The target was the chaperone protein Skp.

Target sequence: MKVLMKTTIAAALLSTAFFANAAEAQQKIGVVSMQNVLQQLPQAQEISARLQEEFADDFAELEKMTTELQGLQEKAERDAQIMSPSERLDLSREIELLETRRQLKYKALREDSERRQQEERNKLMRDIVREAQALAQAQGFDMMLNDGSVLYATDALDMTDEVLAKMTGGN

Starting binder: MTIPQIIVRQIFILFPALAGGKKEEFEKLLKELEEKVKNSSERIRELVRRLREAAKKGPAAFNEALNLLFDLYGEVIS

Here is the predicted structure of the unmutated complex.
């Protein structure tokens, strides 16, 4: 009797441990909306301000070229009847040169601005990934997904607000 | 000044107002721009409408607004 009871208790304990292990095999998967975090971070405004300062002289030069071009065009209209053919030709060439220079400056500035914006966005995206990974580890998530391919997740699995809170003033 | 020239100057006044976070000044200048483009091409009017919608979103959409100003400048000088 005592040996049989000990064997029965041991089997019950092993069965309990088996069910506990099976329950722990369930994966915990979280979701973060990277786009929502990116859009709500105050760092996006700081990036815009830094880029405007970075390109401030270039923006000022484009404005100066535009004002100068306007002045030359007004002169051509105002003085058309009193300029010699040579003077009209020289003014026309000056206008054409300045238009060409402005267009080249605009294209370069737009391309550089777009490149710099993308570089700064990518850096911020990497920071968001780092914080999401840290949060996932702290809260026992086995996987963290961006919501781009997720049609539905319960609020308990959605960590977007927690990542955003951590990056805007939390530890 | 021609209408395109006036629009270009308005765009370049809008850049500093946007970058400096001067919301009231930006709104005033944007309202003036909307009036100036009333008879402009559909593409130009569409860009200005998108700029208005970006401005309504506040600071989070300022990079979008900057890119719309670049697009608008390109359309006006093309």
């Amino acid at each position: 009797m005592k040996v049989l009871m000990k064997t029965t208790i041991a089997a019950a304990l092993l069965s309990t441990a088996f069910f506990a292990n099976a329950a722990e095999a369930q994966q915990k998967i979280g979701v973060v909306s990277m786009q929502n975090v990116l859009q709500q971070l105050p760092q996006a405004q700081e990036i815009s301000a830094r880029l405007q300062e970075e390109f401030a002289d270039d923006f000022a030069e484009l404005e100066k070229m535009t004002t100068e071009l306007q002045g030359l065009q007004e002169k051509a209209e105002r003085d058309a009847q009193i300029m010699s053919p040579s003077e009209r030709l020289d003014l026309s060439r000056e206008i054409e040169l300045l238009e060409t220079r402005r267009q080249l400056k605009y294209k370069a500035l737009r391309e550089d601005s777009e490149r710099r914006q993308q570089e700064e966005r990518n850096k911020l995206m990497r920071d968001i990934v780092r914080e999401a990974q840290a949060l996932a580890q702290a809260q026992g998530f086995d996987m963290m997904l961006n919501d781009g391919s997720v049609l539905y997740a319960t609020d308990a699995l959605d960590m977007t607000d927690e990542v955003l809170a951590k990056m805007t003033g939390g530890n | 000044m021609t209408i395109p020239q006036i629009i270009v100057r308005q765009i370049f006044i809008l850049f500093p107002a946007l970058a400096g976070g001067k919301k009231e000044e930006f709104e005033k200048l944007l309202k003036e721009l909307e009036e100036k483009v009333k008879n402009s091409s559909e593409r130009i009017r569409e860009l200005v409408r998108r700029l208005r919608e970006a401005a309504k979103k506040g600071p989070a959409a300022f990079n979008e607004a900057l890119n719309l100003l670049f697009d608008l400048y390109g359309e006006v000088i093309s």

All structures and binding outcomes here were predicted by computation, and none was measured.

Once asparagine was introduced in place of both Phe70 and Tyr73, the starting design became a far weaker binder in the prediction. On the binder's helix 4, Phe70 had rested against the target's Phe59, Arg110 and Ser113, and Tyr73 against its Tyr106. No reliable pose emerged. Small polar amides probably could not replace that aromatic surface, though the two mutations were not separated.

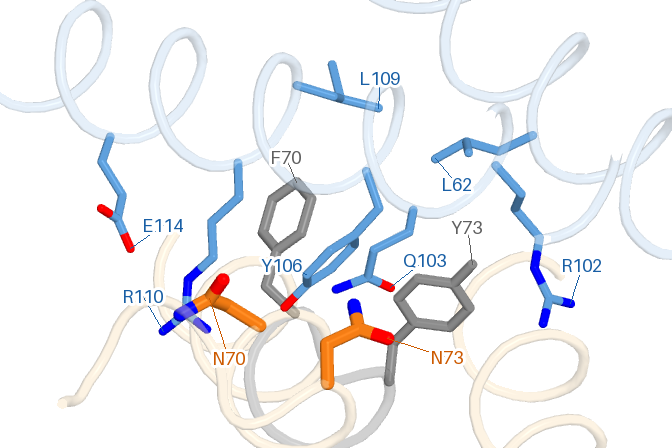
Asparagine in place of binder Phe70 and Tyr73, overlaid on the earlier pose, with old side chains gray, new ones orange and target residues, including Tyr106 and Arg110, blue. Each close-up shows one of several predicted models, with close polar atoms joined by dashes; the text follows the consensus of the predictions, so the two can differ.

Checked computationally, arginine in place of Ile11 with tyrosine in place of Phe15 looked like a large downgrade from the start. In the binder's helix 1, Ile11 had made no lasting contact, while Phe15 had leaned on target Phe59. The mutant could not be placed with confidence, so the contacts did not say which change mattered.

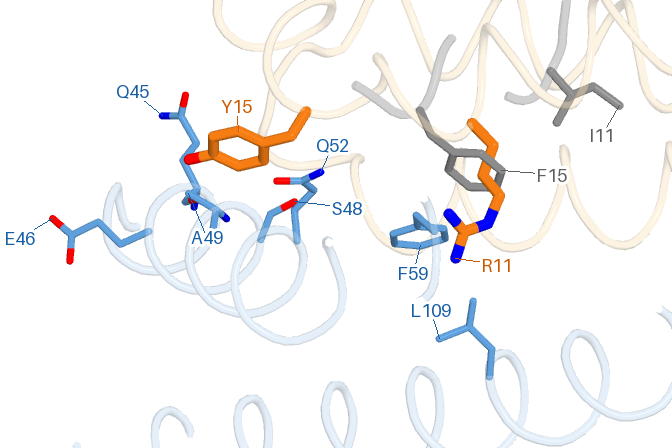
Arginine in place of binder Ile11 and tyrosine in place of Phe15, overlaid on the earlier pose near target Gln52 and Phe59.

With valine in place of Arg9 and arginine in place of Lys23, what we saw was tighter predicted binding. On helix 1, binder Arg9 had hydrogen-bonded to target Gln70, and valine lay against that glutamine instead, suggesting that a compact nonpolar group was enough there. Binder position 23, in helix 2, had no consistent partner before or after. Neither mutation was tested alone, and both went into the running best.

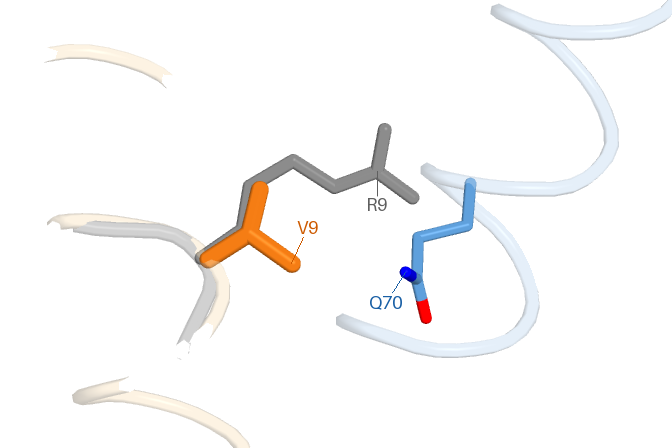
Valine in place of binder Arg9 beside target Gln70, with the old binder overlaid on the new pose.

According to the structural model, tryptophan in place of Pro16, tyrosine in place of Ala61 and asparagine in place of Leu66 greatly decreased binding. The binder's Pro16, in helix 1, had met target Glu63, its loop residue Ala61 had grazed target Ser48, and its Leu66, in helix 4, had contacted target Phe59. With no trustworthy pose, added bulk and lost hydrophobic contact both remained plausible causes.

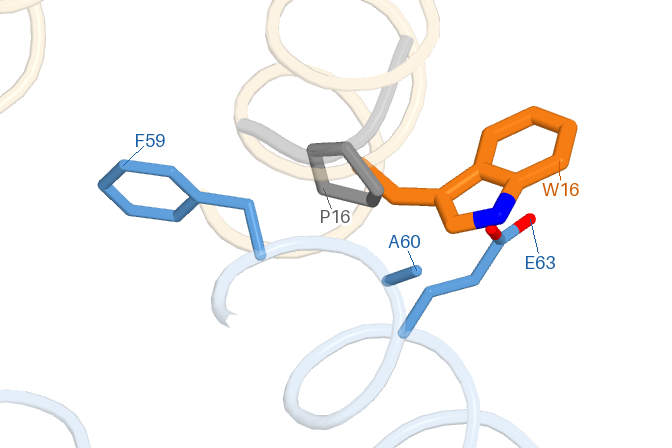
Tryptophan in place of binder Pro16, overlaid on the earlier pose near target Phe59, Ala60 and Glu63.

In the model, tryptophan in place of Pro16, by itself, appeared to leave the design worse at binding. The indole found no stable partner to replace proline's contact with target Glu63. The binder shifted, its Phe12 leaving target Arg102 and Tyr106, and new contacts such as binder Ala19 with target Gln52 apparently did not compensate.

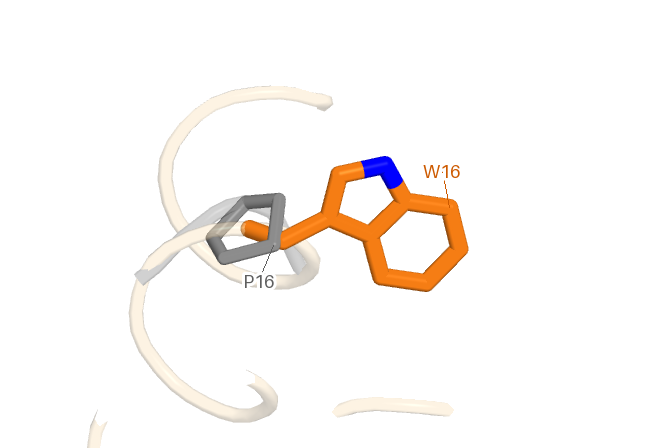
Tryptophan in place of binder Pro16, with the old binder overlaid on the new pose and no target residue near enough to draw.

Once tyrosine alone was introduced in place of Phe15, predicted binding was neither appreciably tighter nor weaker. Phenylalanine had contacted target Phe59 and Tyr106, whereas tyrosine only brushed target Gln52. A new hydrogen bond from binder Gln5 to target Arg102 in the shifted pose may have offset the loss. The mutation was not kept, but it cast suspicion on arginine at binder position 11 in the earlier pair.

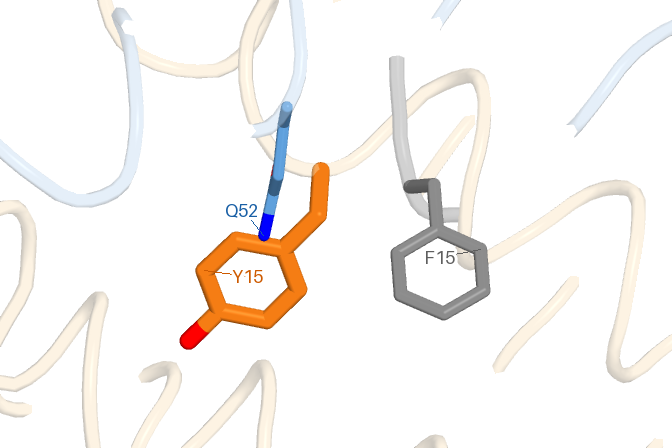
Tyrosine in place of binder Phe15 near target Gln52, with the old binder overlaid on the new pose.

Checked computationally, glutamate in place of Gln5, glutamine in place of Phe12 and serine in place of Asn63 looked like an upgrade. On helix 4, binder Ser63 kept the contact with target Gln117 and added a backbone hydrogen bond to target Ser48. On helix 1, position 5 still lacked a regular partner, and Gln12 only skimmed target Thr66 and Arg102, where phenylalanine had engaged both and Tyr106. The new bond may have outweighed the lost packing, but no mutation was isolated. All three joined the running best.

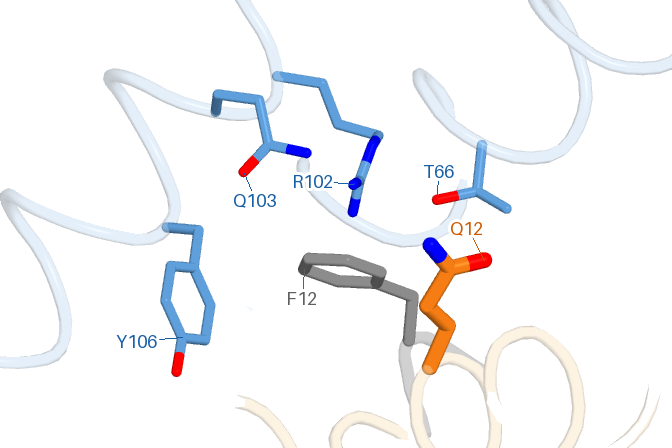
Glutamine in place of binder Phe12, with target Thr66, Arg102, Gln103 and Tyr106.

With serine in place of Ala60, what we saw was essentially steady predicted binding. Either residue in this binder loop sat against target Gln45 and made a backbone hydrogen bond to target Ser48. The hydroxyl seemed to add nothing, and alanine stayed.

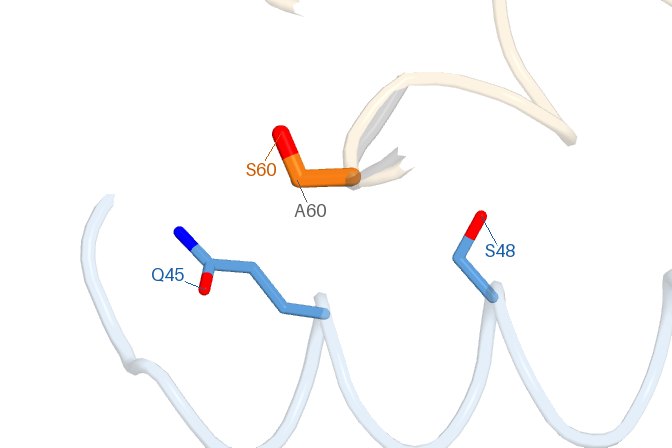
Serine in place of binder Ala60, with target Gln45 and Ser48.

According to the model, serine in place of Ala60 combined with phenylalanine in place of Tyr73 sharply decreased binding. Binder Phe73 still met target Tyr106, but the pose moved, taking Ser60 to target Gln39 and breaking the backbone hydrogen bonds from binder positions 60, 62 and 63 to target Ser48. Since serine alone had been neutral, phenylalanine or the combination seemed responsible, though the contacts did not show why removing a hydroxyl should cost so much.

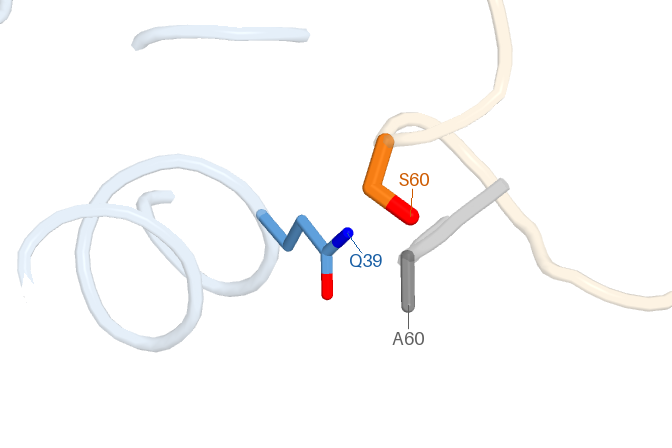
Serine in place of binder Ala60 near target Gln39, with the old binder overlaid on the new pose.

In the model, serine in place of Leu18 and histidine in place of Ala60 appeared to leave the design worse at binding. Binder His60 gained a hydrogen bond to target Gln45 but lost the backbone bond to Ser48, and helix 1 position 18 lost its own to target Gln52. The binder also shifted, drawing its Phe15 off target Phe59 and Tyr106. A new salt bridge from binder Glu5 to target Arg102 was apparently too little in return.

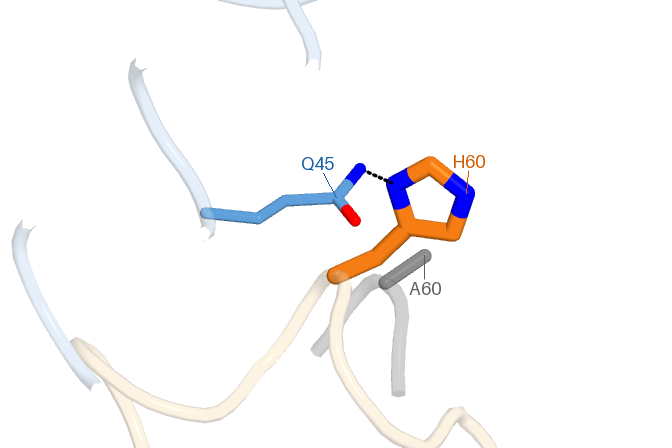
Histidine in place of binder Ala60 near target Gln45, with the old binder overlaid on the new pose.

Once valine was introduced in place of Phe15 and arginine in place of Tyr73, the design became a much weaker predicted binder. Binder Val15 still reached target Phe59 but no longer Tyr106, while binder Arg73 stayed against that tyrosine. Trading two rings for a short branched group and a flexible charged one probably thinned the packing, although their shares were unresolved.

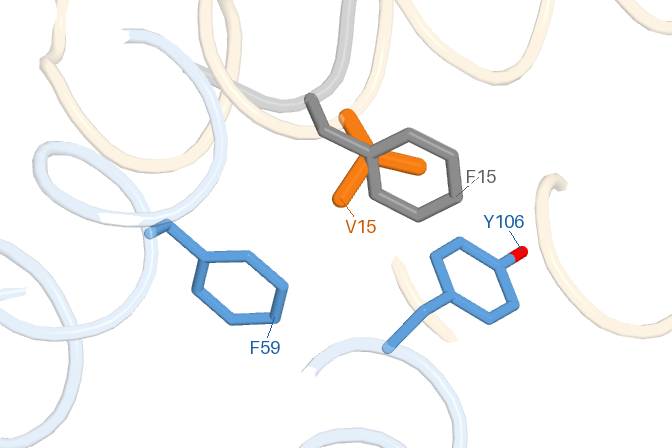
Valine in place of binder Phe15, with target Phe59 and Tyr106.

Checked computationally, histidine in place of Phe62 with methionine in place of Gly74 looked like a severe downgrade. On helix 4, binder Phe62 had nestled against target Leu51 and Gln52, with a backbone hydrogen bond to Ser48, while binder Gly74 had no persistent contact. The pose became uncertain, so a more polar ring and crowding by methionine were only candidate explanations.

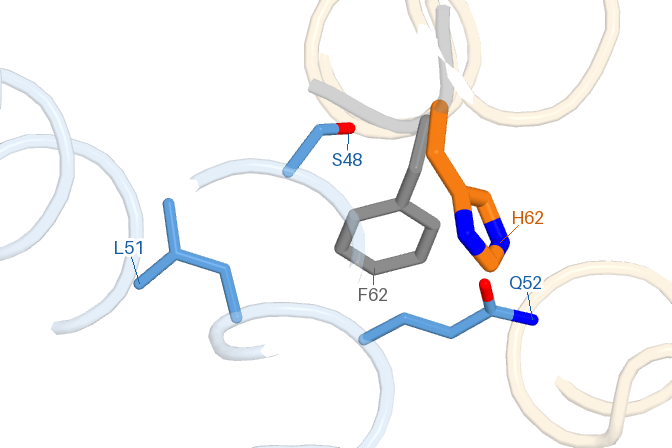
Histidine in place of binder Phe62, overlaid on the earlier pose near target Ser48, Leu51 and Gln52.

With methionine in place of Leu66 and isoleucine in place of Tyr73, what we saw was little change in predicted binding. Binder Met66 gave up target Phe59 for glancing contacts with Ser113 and Gln117, while binder Ile73 held on to target Tyr106. The pose adjusted, gaining a salt bridge from binder Glu5 to target Arg102 and losing several helix 1 contacts. A ring at position 73 thus seemed dispensable in this pairing, but the running best stood.

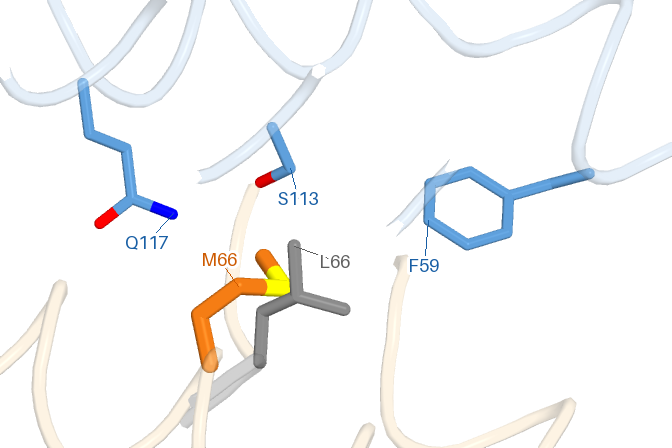
Methionine in place of binder Leu66, with target Phe59, Ser113 and Gln117.

According to the model, asparagine in place of Ala60, isoleucine in place of Phe62 and glutamate in place of Phe70 decreased binding by a wide margin. Binder positions 60 and 62 had engaged the stretch around target Ser48, and Phe70 had covered target Phe59, Tyr106, Leu109 and Arg110. No convincing pose remained. A carboxylate probably suited that largely nonpolar patch poorly despite the arginine, but the other mutations could also have contributed.

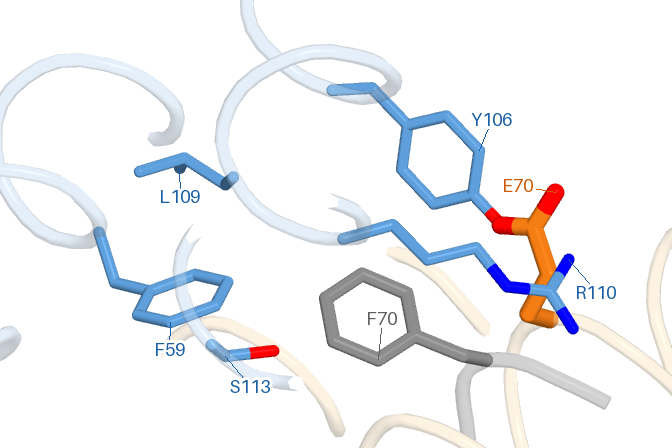
Glutamate in place of binder Phe70, overlaid on the earlier pose near target Phe59, Tyr106, Leu109 and Arg110.

In the model, methionine in place of Ile11 appeared to leave the design far better at binding. Isoleucine had had no settled partner, whereas methionine lay against target Phe59 and made a backbone hydrogen bond to target Gln52. Its longer, flexible, nonpolar side chain plausibly reached a ring that branched isoleucine could not. The binder resettled, its Phe15 leaving target Phe59 and Tyr106, its Glu5 hydrogen-bonding to target Thr67 and its Val8 meeting target Leu62. This became the running best.

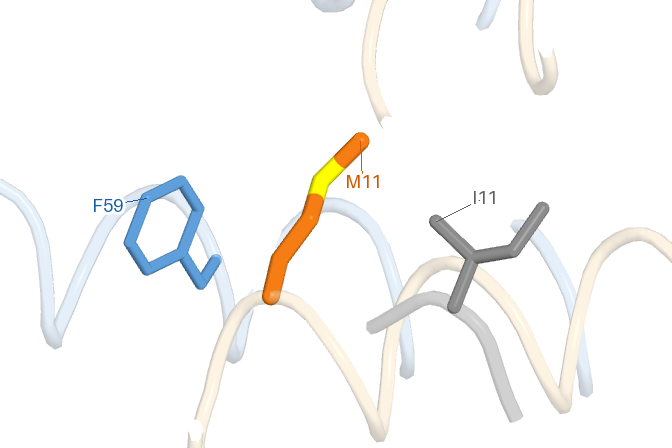
Methionine in place of binder Ile11 beside target Phe59, with the old binder overlaid on the new pose.

Once alanine was introduced in place of Pro59, tyrosine in place of Phe62 and tryptophan in place of Tyr73, predicted binding became far weaker. The binder's loop residue 59 now scarcely reached target Gln45, and its Tyr62 exchanged target Gln52 for Gln45. Binder Trp73 gained target Phe59 but lost Arg102 and the hydrogen bond to Thr66. Helix 1 contacts with target Thr67 and Leu62 also vanished, perhaps because the larger rings disturbed the fit. None of these mutations was kept.

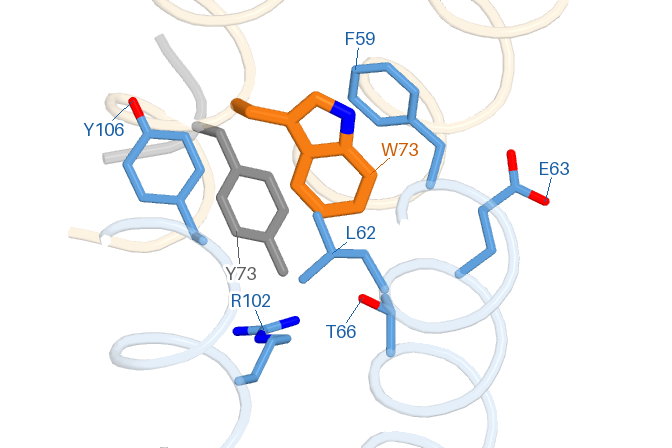
Tryptophan in place of binder Tyr73, with target Phe59, Leu62, Thr66, Arg102 and Tyr106.

The best design overall was the one that added Met11 to Glu5, Val9, Gln12, Arg23 and Ser63. It was predicted to bind far better than the start, with a confidently modelled interface.

Final binder: MTIPEIIVVQMQILFPALAGGKREEFEKLLKELEEKVKNSSERIRELVRRLREAAKKGPAAFSEALNLLFDLYGEVIS

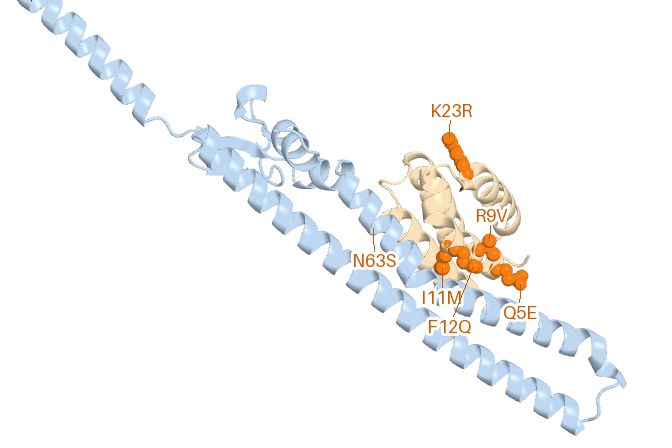
The whole final complex, with the target pale blue, the binder pale orange and side chains that differ from the start as orange spheres.

The predictions favored a binder that covered the target's Phe59, Leu62, Tyr106 and Leu109 with nonpolar side chains from two helices. On binder helix 1, the clearest preference was for methionine at position 11, supported by Val8 and a ring at 15. On helix 4, the packing came from Leu66, Phe70, Tyr73 and Ile77, with Phe62 against target Ser48 and Gln52. Polar groups completed the modelled interface: binder Glu5 bonded to target Thr67, binder Gln12 to target Glu63, binder Ser63 and Asn67 to target Gln117, binder Asp71 to target Arg110, and the helix 1 backbone to target Gln52.

The predictions disfavored tryptophan at binder position 16 and designs with polar or charged replacements at 11, 62, 66 or 70, although those replacements always came with other mutations. Alanine sufficed at binder position 60. Tyrosine was the safest choice at 73, where only isoleucine, paired with methionine at 66, preserved predicted binding.